The starting design is an antibody Fv modelled against a bacterial DUF302 domain-containing protein. Structures and outcomes alike are computed, so each verdict reflects a predicted interface rather than a measured affinity. Numbering is sequential along each chain.

Target: MKCGLKKKVTLPFAQSIANIKKELSNEGFLVLTEFNMRAILKDALGVEFESYILLGVLNPAFTHRILISQKEAGIFLPIQIAIYEEFGEIWVCSELASDSMGGAENPQLADIAAEMDISIGRAMERV

Starting design: VH: EVKLEESGGGLVQPGGSMKLSCVASGFAFSDKSMNWVRQSPEKGLDWVAEIESKLSNYVTHYAESVKGRFTISRDDSKNSVYLQMNNLRPEDTGIYYCTPQATDFRYWGQGTLVTVSA VL: DVVMTQTPLSLPVSLGDQASISCRSSQSLNKYGGEERLHWFLQKPGQSPKLLIYKVSNRLSGVPERFSGSGSGTDFTLKISRVEAEDLGVYFCSQTTFVPPTFGGGTKLEIK

The two are predicted to dock like this:
Amino acid sequence: MKCGLKKKVTLPFAQSIANIKKELSNEGFLVLTEFNMRAILKDALGVEFESYILLGVLNPAFTHRILISQKEAGIFLPIQIAIYEEFGEIWVCSELASDSMGGAENPQLADIAAEMDISIGRAMERV
Amino acid sequence: EVKLEESGGGLVQPGGSMKLSCVASGFAFSDKSMNWVRQSPEKGLDWVAEIESKLSNYVTHYAESVKGRFTISRDDSKNSVYLQMNNLRPEDTGIYYCTPQATDFRYWGQGTLVTVSA
Amino acid sequence: DVVMTQTPLSLPVSLGDQASISCRSSQSLNKYGGEERLHWFLQKPGQSPKLLIYKVSNRLSGVPERFSGSGSGTDFTLKISRVEAEDLGVYFCSQTTFVPPTFGGGTKLEIK
């Protein structure tokens, strides 16, 4: 399985997280959740893991339109964005709304998802 | 190139105190947990303490043998990690190394020797 | 804590011999199905440890092909196919799968 958008970034890990949060905010996204997977796995299993942050992000304007269009689509929110270290490199990986909500069964929802993908894409381009 | 430089070791009597320092360069220090590992002829290598990065709220962990006596700390503005050692015992004798995030221990400094002897 | 037990304690060899060093963990390093973070180091007199093999079998860049690592679960082996003078010193294993990280007691590779 591949994430929708994946990009290698060059800033240090903590700065990369701050940068993606800033660019998401510029596109109207709120960061609702932030999971430190290294800390979670160490606490729960006693295992060592590389740096890994999972962000749950939500744009209220898009969300309102999505839920009016199809209320059960809320299970695909918030959008997940992972920032992680792998083999000495730092990656940002974002899901796309169209991967879950882009089906032909609801064209209105699919159009909203495509618009949201463009907004996420602009944030990803700037990091 | 990653560099780690430990300092502050020396001779101390049992019950005494000593503070070790480590200055690091060549990597994003503030993103990494930092560790102290010591080596003695009697016990070999053993992990002593860890301090997590700011993203993990600087959480600290200690080997049972040093809990309550040793305190690990860091100053990200100076790329430095410290080990305050109190109530020292002869079994604390060894060479102390600082190491970044213990995924495979590929980076080592020269170490600093701590001798606890009456 | 995971106890790492190395054998033998001392391994006398002639140059050109094959050497084999064992490392056993008190707990399976693949308990949760993940990668096994078992590493091998060489320490020469007056020097800091140097990583040779990481994650069981991966040679660090610059480590000669005569070094190989193998094993799984609780049993791991470092082999040196043809010992050279620069290989002499103390070898030890370490696991970093579980916190805290732990180390084997070491194996001294020395000339007969």

In the heavy chain, A28, D31 and L55 cover a target patch formed by P12, F13, A14 and I17, while K32 pairs with target E85. Heavy-chain E50 and E52 form salt bridges with target R38 and K42, and S56 hydrogen-bonds to target N36. Light-chain Y32, F98 and V99 lie against the target stretch from L45 to E48, where light-chain R37, T97 and V99 hydrogen-bond to the backbone. This design is the first lead.

## Step 1

Heavy-chain E52Y with light-chain Y32D/R37F is predicted to be very harmful. No reliable pose emerges, so the new contacts are unknown. The substitutions remove the acid facing target R38 and K42, the ring against target L45 and V47, and the donor to the target E48 backbone. Any of these could matter.

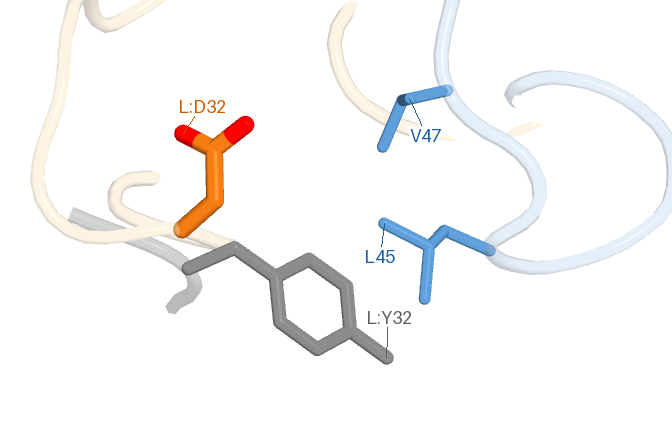
Light-chain Y32D overlaid on the earlier pose near target L45 and V47, with the old side chain gray, the new one orange and target residues blue. Here and below, any dashes link polar atoms that lie close in one sampled model; some don't hold up in repeat predictions, and the text doesn't count them.

## Step 2

With heavy-chain K32N and light-chain R37K, the Fv is predicted to bind more weakly. Lysine preserves the arginine's hydrogen bond to the target E48 backbone. Asparagine, shorter and neutral, gives up the salt bridge to target E85, which seems the likelier cost.

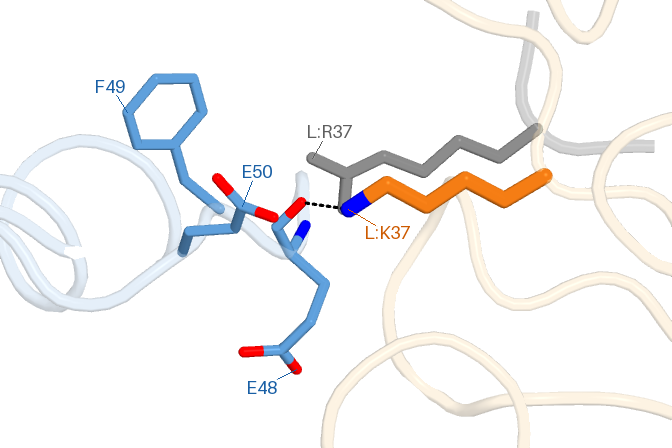
Light-chain R37K beside target E48, F49 and E50.

## Step 3

Heavy-chain E52Q with light-chain Y32W is predicted to bind much more weakly, and its placement is uncertain. Glutamine keeps glutamate's shape but lacks the charge for target R38 and K42. Tryptophan might also fit poorly against target L45 and V47, and the effects cannot be separated.

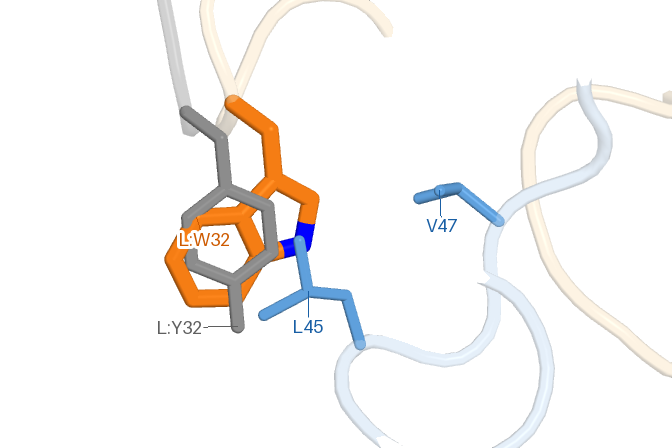
Light-chain Y32W with target L45 and V47.

## Step 4

The combination of heavy-chain S33Q and light-chain E35D/T97K is predicted to be helpful and becomes the current lead. Heavy-chain Q33 hydrogen-bonds to target E48, whereas serine engaged target R38. Light-chain K97 keeps its backbone bond to target E48 and adds packing against target V47, presumably through its long aliphatic stem. Light-chain position 35 has no stable contact before or after.

The new contacts may outweigh several apparent costs. Heavy-chain E50 loses target R38, light-chain R37 loses its backbone partner, and heavy-chain E52 now sits near the like-charged target E48.

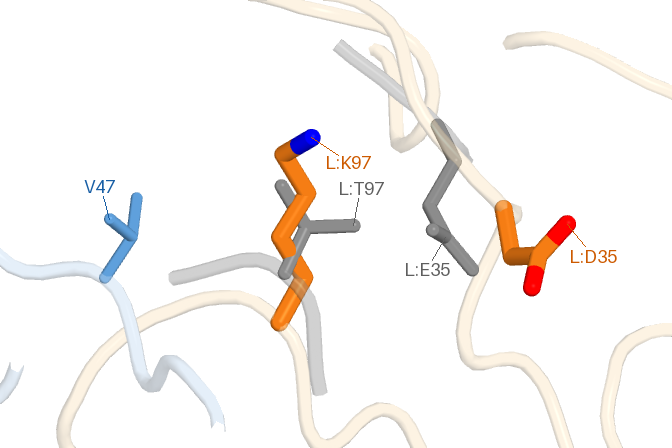
Light-chain E35D/T97K, shown with target V47.

## Step 5

Heavy-chain L55P/T103V is predicted to be harmful. Like leucine, proline touches target F13, A14 and I17 and makes a backbone hydrogen bond to target N36. Position 103 loses only a glancing contact with target E50. These contacts do not explain the decline, although proline could strain the loop.

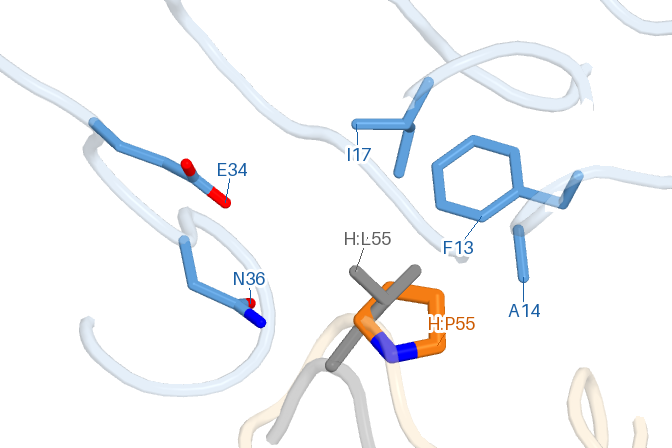
Heavy-chain L55P among target F13, A14, I17, E34 and N36.

## Step 6

Much weaker binding is predicted for heavy-chain K32S/L55F. Serine abandons the salt bridge to target E85, as asparagine does in step 2. Phenylalanine still meets target F13 and I17 but no longer A14, and heavy-chain A28 comes away from target P12. A bulky ring may seat poorly here, compounding the lost charge pair.

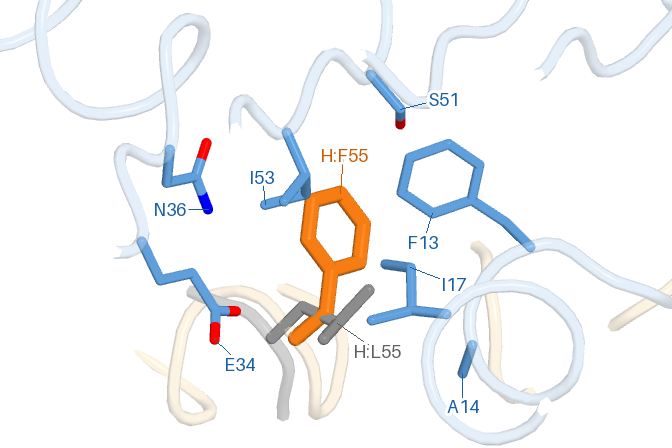
Heavy-chain L55F with target F13, A14, I17, E34, N36, S51 and I53.

## Step 7

Heavy-chain L55V with light-chain T96V is predicted to bind more tightly, and both substitutions are carried forward. Heavy-chain V55 retains leucine's contacts and also reaches target I53, suggesting that a compact branched side chain settles better into this hydrophobic patch. Light-chain position 96 only grazes target E48 either way, though its contribution cannot be excluded.

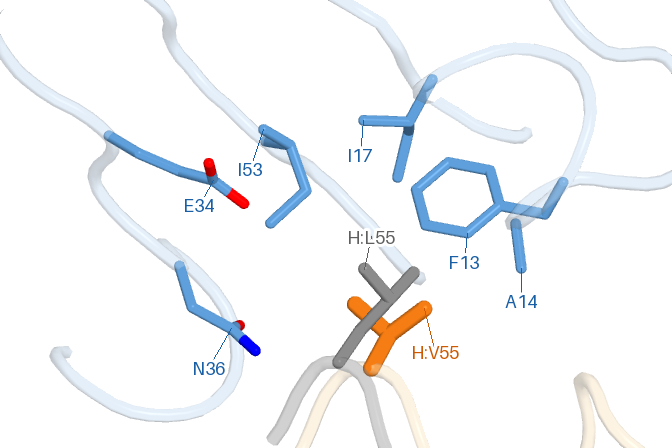
Heavy-chain L55V against target F13, A14, I17, E34, N36 and I53.

## Step 8

Heavy-chain E52N plus light-chain R37M/K97T is predicted to be strongly harmful. Asparagine offers only a hydrogen bond to target R38 in place of salt bridges to R38 and K42. Methionine cannot make arginine's bond to the target E48 backbone, a contact that comes and goes in models of the lead. Threonine forfeits the packing on target V47.

Heavy-chain Q33 turns from target E48 to R38 and K42, heavy-chain Q101 bonds to E48, and light-chain V99 stops packing against E48. This neutral network apparently cannot cover the losses.

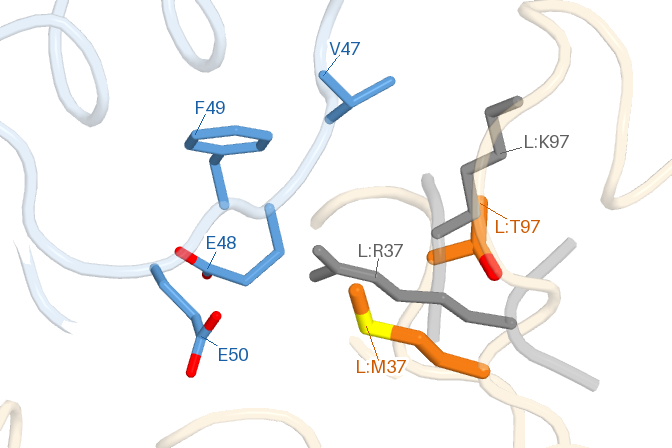
Light-chain R37M/K97T alongside target V47, E48, F49 and E50.

## Step 9

The variant carrying heavy-chain Q33E/E52D and light-chain F98L is predicted to bind more weakly. Heavy-chain E33 gains salt bridges to target R38 and K42, but its hydrogen bond to target E48 gives way to an unfavorable pairing of like charges. The shorter D52 reaches target R38 but not K42. Leucine merely brushes target G46 and V47, where phenylalanine packed against V47, so the added charge comes with several plausible costs.

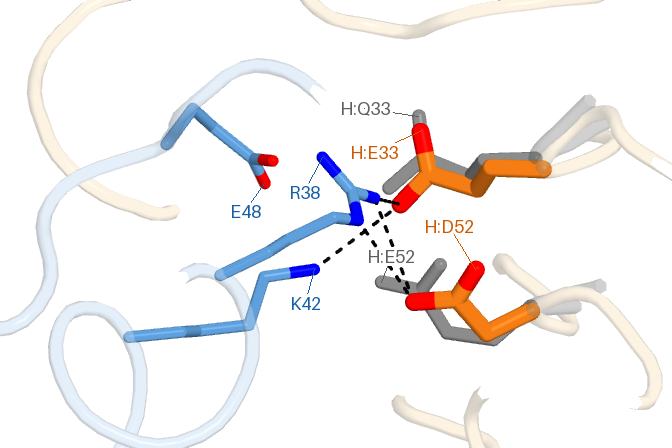
Heavy-chain Q33E/E52D with target R38, K42 and E48.

## Step 10

For heavy-chain D31N with light-chain F98N, the prediction is far weaker binding. Heavy-chain D31 accepts hydrogen bonds from the backbone of target F13 and A14, near the start of a helix, where negative charge is generally favorable. Asparagine keeps the bond to A14, packs against it and bonds to target Q15, but loses F13. Light-chain N98, small and polar, scarcely meets target V47. Both changes probably contribute.

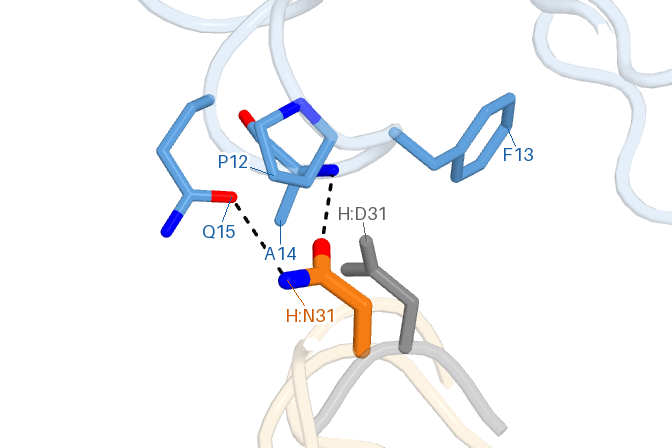
Heavy-chain D31N next to target P12, F13, A14 and Q15.

## Step 11

Heavy-chain T103D with light-chain Y32D is predicted to be very harmful. Neither aspartate makes a lasting contact. Threonine only skimmed target R38, E48 and F49, whereas tyrosine packed against target L45 and V47. Replacing that hydrophobic cover with a charge is the more evident cost, though an acid near target E48 may also be unwelcome.

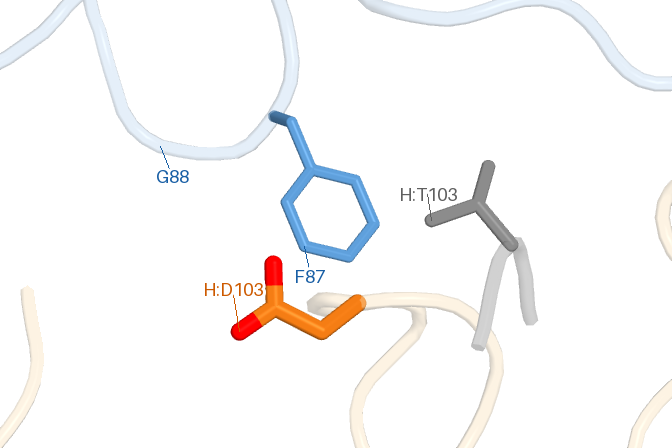
Heavy-chain T103D with target F87 and G88, the old binder overlaid on the new pose.

## Step 12

Tighter binding is predicted for heavy-chain S56D/N57D, which becomes the current lead. D56 preserves serine's hydrogen bond to target N36 and adds a salt bridge to target R38. Position 57 makes no persistent contact in either form. The new charge pair is the likeliest benefit, since it costs no existing bond.

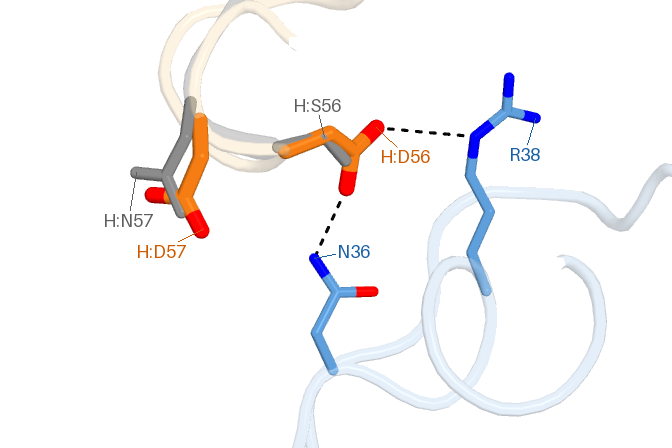
Heavy-chain S56D/N57D near target N36 and R38.

## Step 13

Heavy-chain D56E/T103S is predicted to be harmless, with no clear gain, and is not retained. Glutamate maintains the bonds to target N36 and R38 and adds packing against N36. Serine loses the packing that threonine makes on target E48 in this lead. Either acid seems to suit position 56, although small effects could be cancelling.

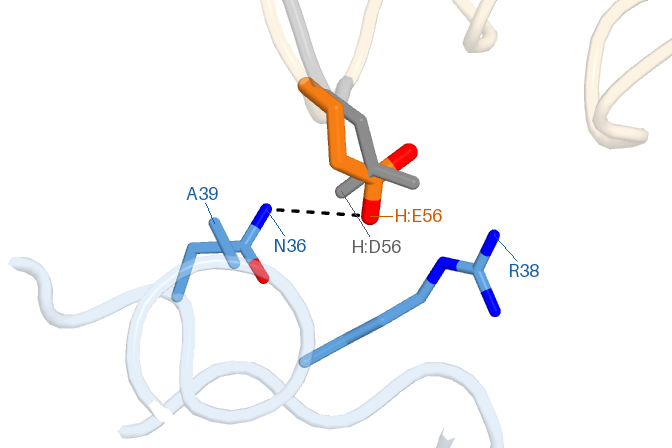
Heavy-chain D56E with target N36, R38 and A39.

## Step 14

Heavy-chain E52S together with light-chain R37K is predicted to bind far more weakly. Serine loses all stable contact with target R38 and K42. Heavy-chain Q33 again swings toward them from target E48, while heavy-chain Q101 replaces A102 and T103 in packing against E48. Light-chain K37 bonds to the target E48 backbone, which arginine only skirts in this lead, so the missing glutamate is the more probable cause.

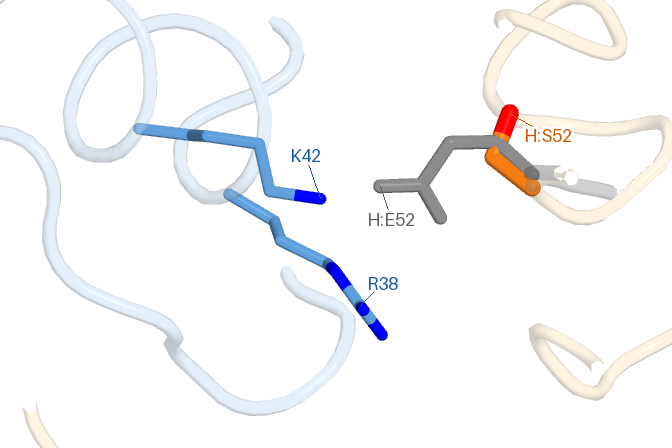
Heavy-chain E52S facing target R38 and K42.

## Step 15

Pairing heavy-chain D31Y with light-chain V99M is predicted to be severely harmful, and no dependable pose results. Tyrosine removes the carboxylate that engages the backbone of target F13 and A14. Methionine may be too long for the site that valine fills against target K42, G46 and E48.

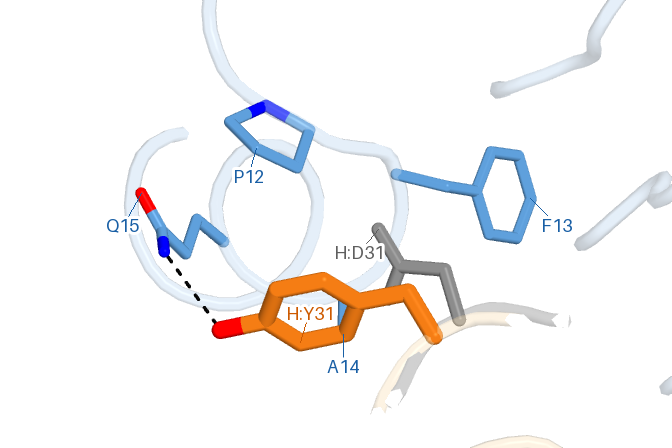
Heavy-chain D31Y with target P12, F13, A14 and Q15.

## Step 16

Heavy-chain D31L with light-chain F98M is predicted to bind much more weakly, again without a trustworthy pose. Leucine is roughly aspartate's size, but its side chain cannot accept hydrogen bonds from the target backbone. Methionine removes the ring that rests on target V47. Either loss could be responsible.

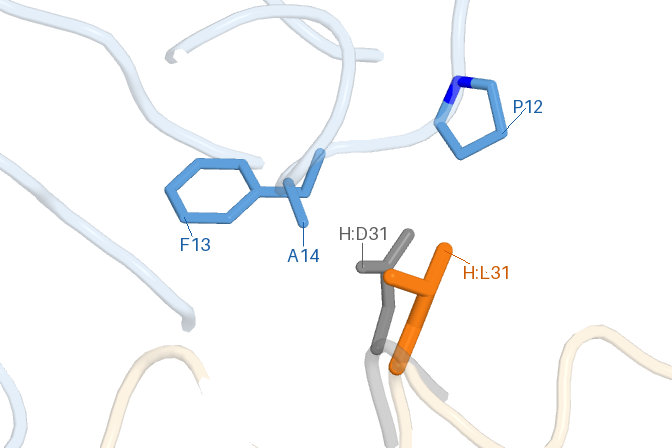
Heavy-chain D31L beside target P12, F13 and A14.

## Final design and target preferences

The best design is the lead from step 12, carrying heavy-chain S33Q/L55V/S56D/N57D and light-chain E35D/T96V/T97K. Its interface is modelled with confidence, and it is predicted to bind much more tightly than the starting design.

Final design: VH: EVKLEESGGGLVQPGGSMKLSCVASGFAFSDKQMNWVRQSPEKGLDWVAEIESKVDDYVTHYAESVKGRFTISRDDSKNSVYLQMNNLRPEDTGIYYCTPQATDFRYWGQGTLVTVSA VL: DVVMTQTPLSLPVSLGDQASISCRSSQSLNKYGGDERLHWFLQKPGQSPKLLIYKVSNRLSGVPERFSGSGSGTDFTLKISRVEAEDLGVYFCSQVKFVPPTFGGGTKLEIK

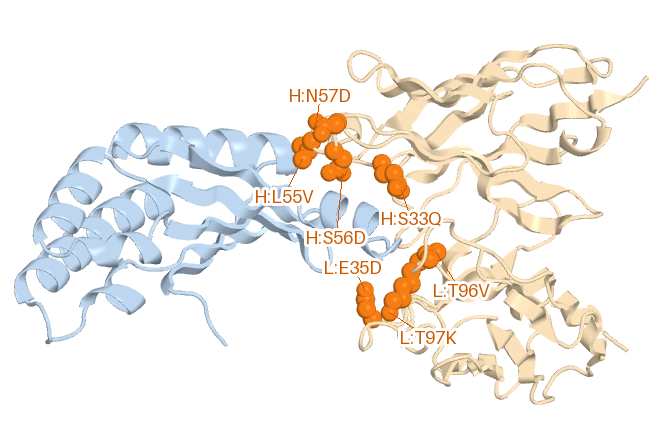
The final complex, with the target pale blue, the binder pale orange and side chains that differ from the start as orange spheres.

Because substitutions always come in combination, preferences at individual positions remain inferences. The predictions favor acids around target R38 and K42: glutamate at heavy-chain 52, supported by heavy-chain E50 and either acid at heavy-chain 56. They also favor aspartate at heavy-chain 31 for the target F13 and A14 backbone, lysine at heavy-chain 32 for target E85, and neutral glutamine at heavy-chain 33 for target E48.

The hydrophobic patch of target F13, A14, I17 and I53 appears best served by valine at heavy-chain 55. Along target L45 to E48, the models prefer light-chain Y32, K97, F98 and V99, which combine nonpolar packing with backbone hydrogen bonds.

The predictions argue against removing the charge at heavy-chain 31, 32 or 52, shortening heavy-chain E52, or placing proline or phenylalanine at heavy-chain 55. They likewise disfavor extra acids beside target E48 and small polar residues in place of the rings covering target V47.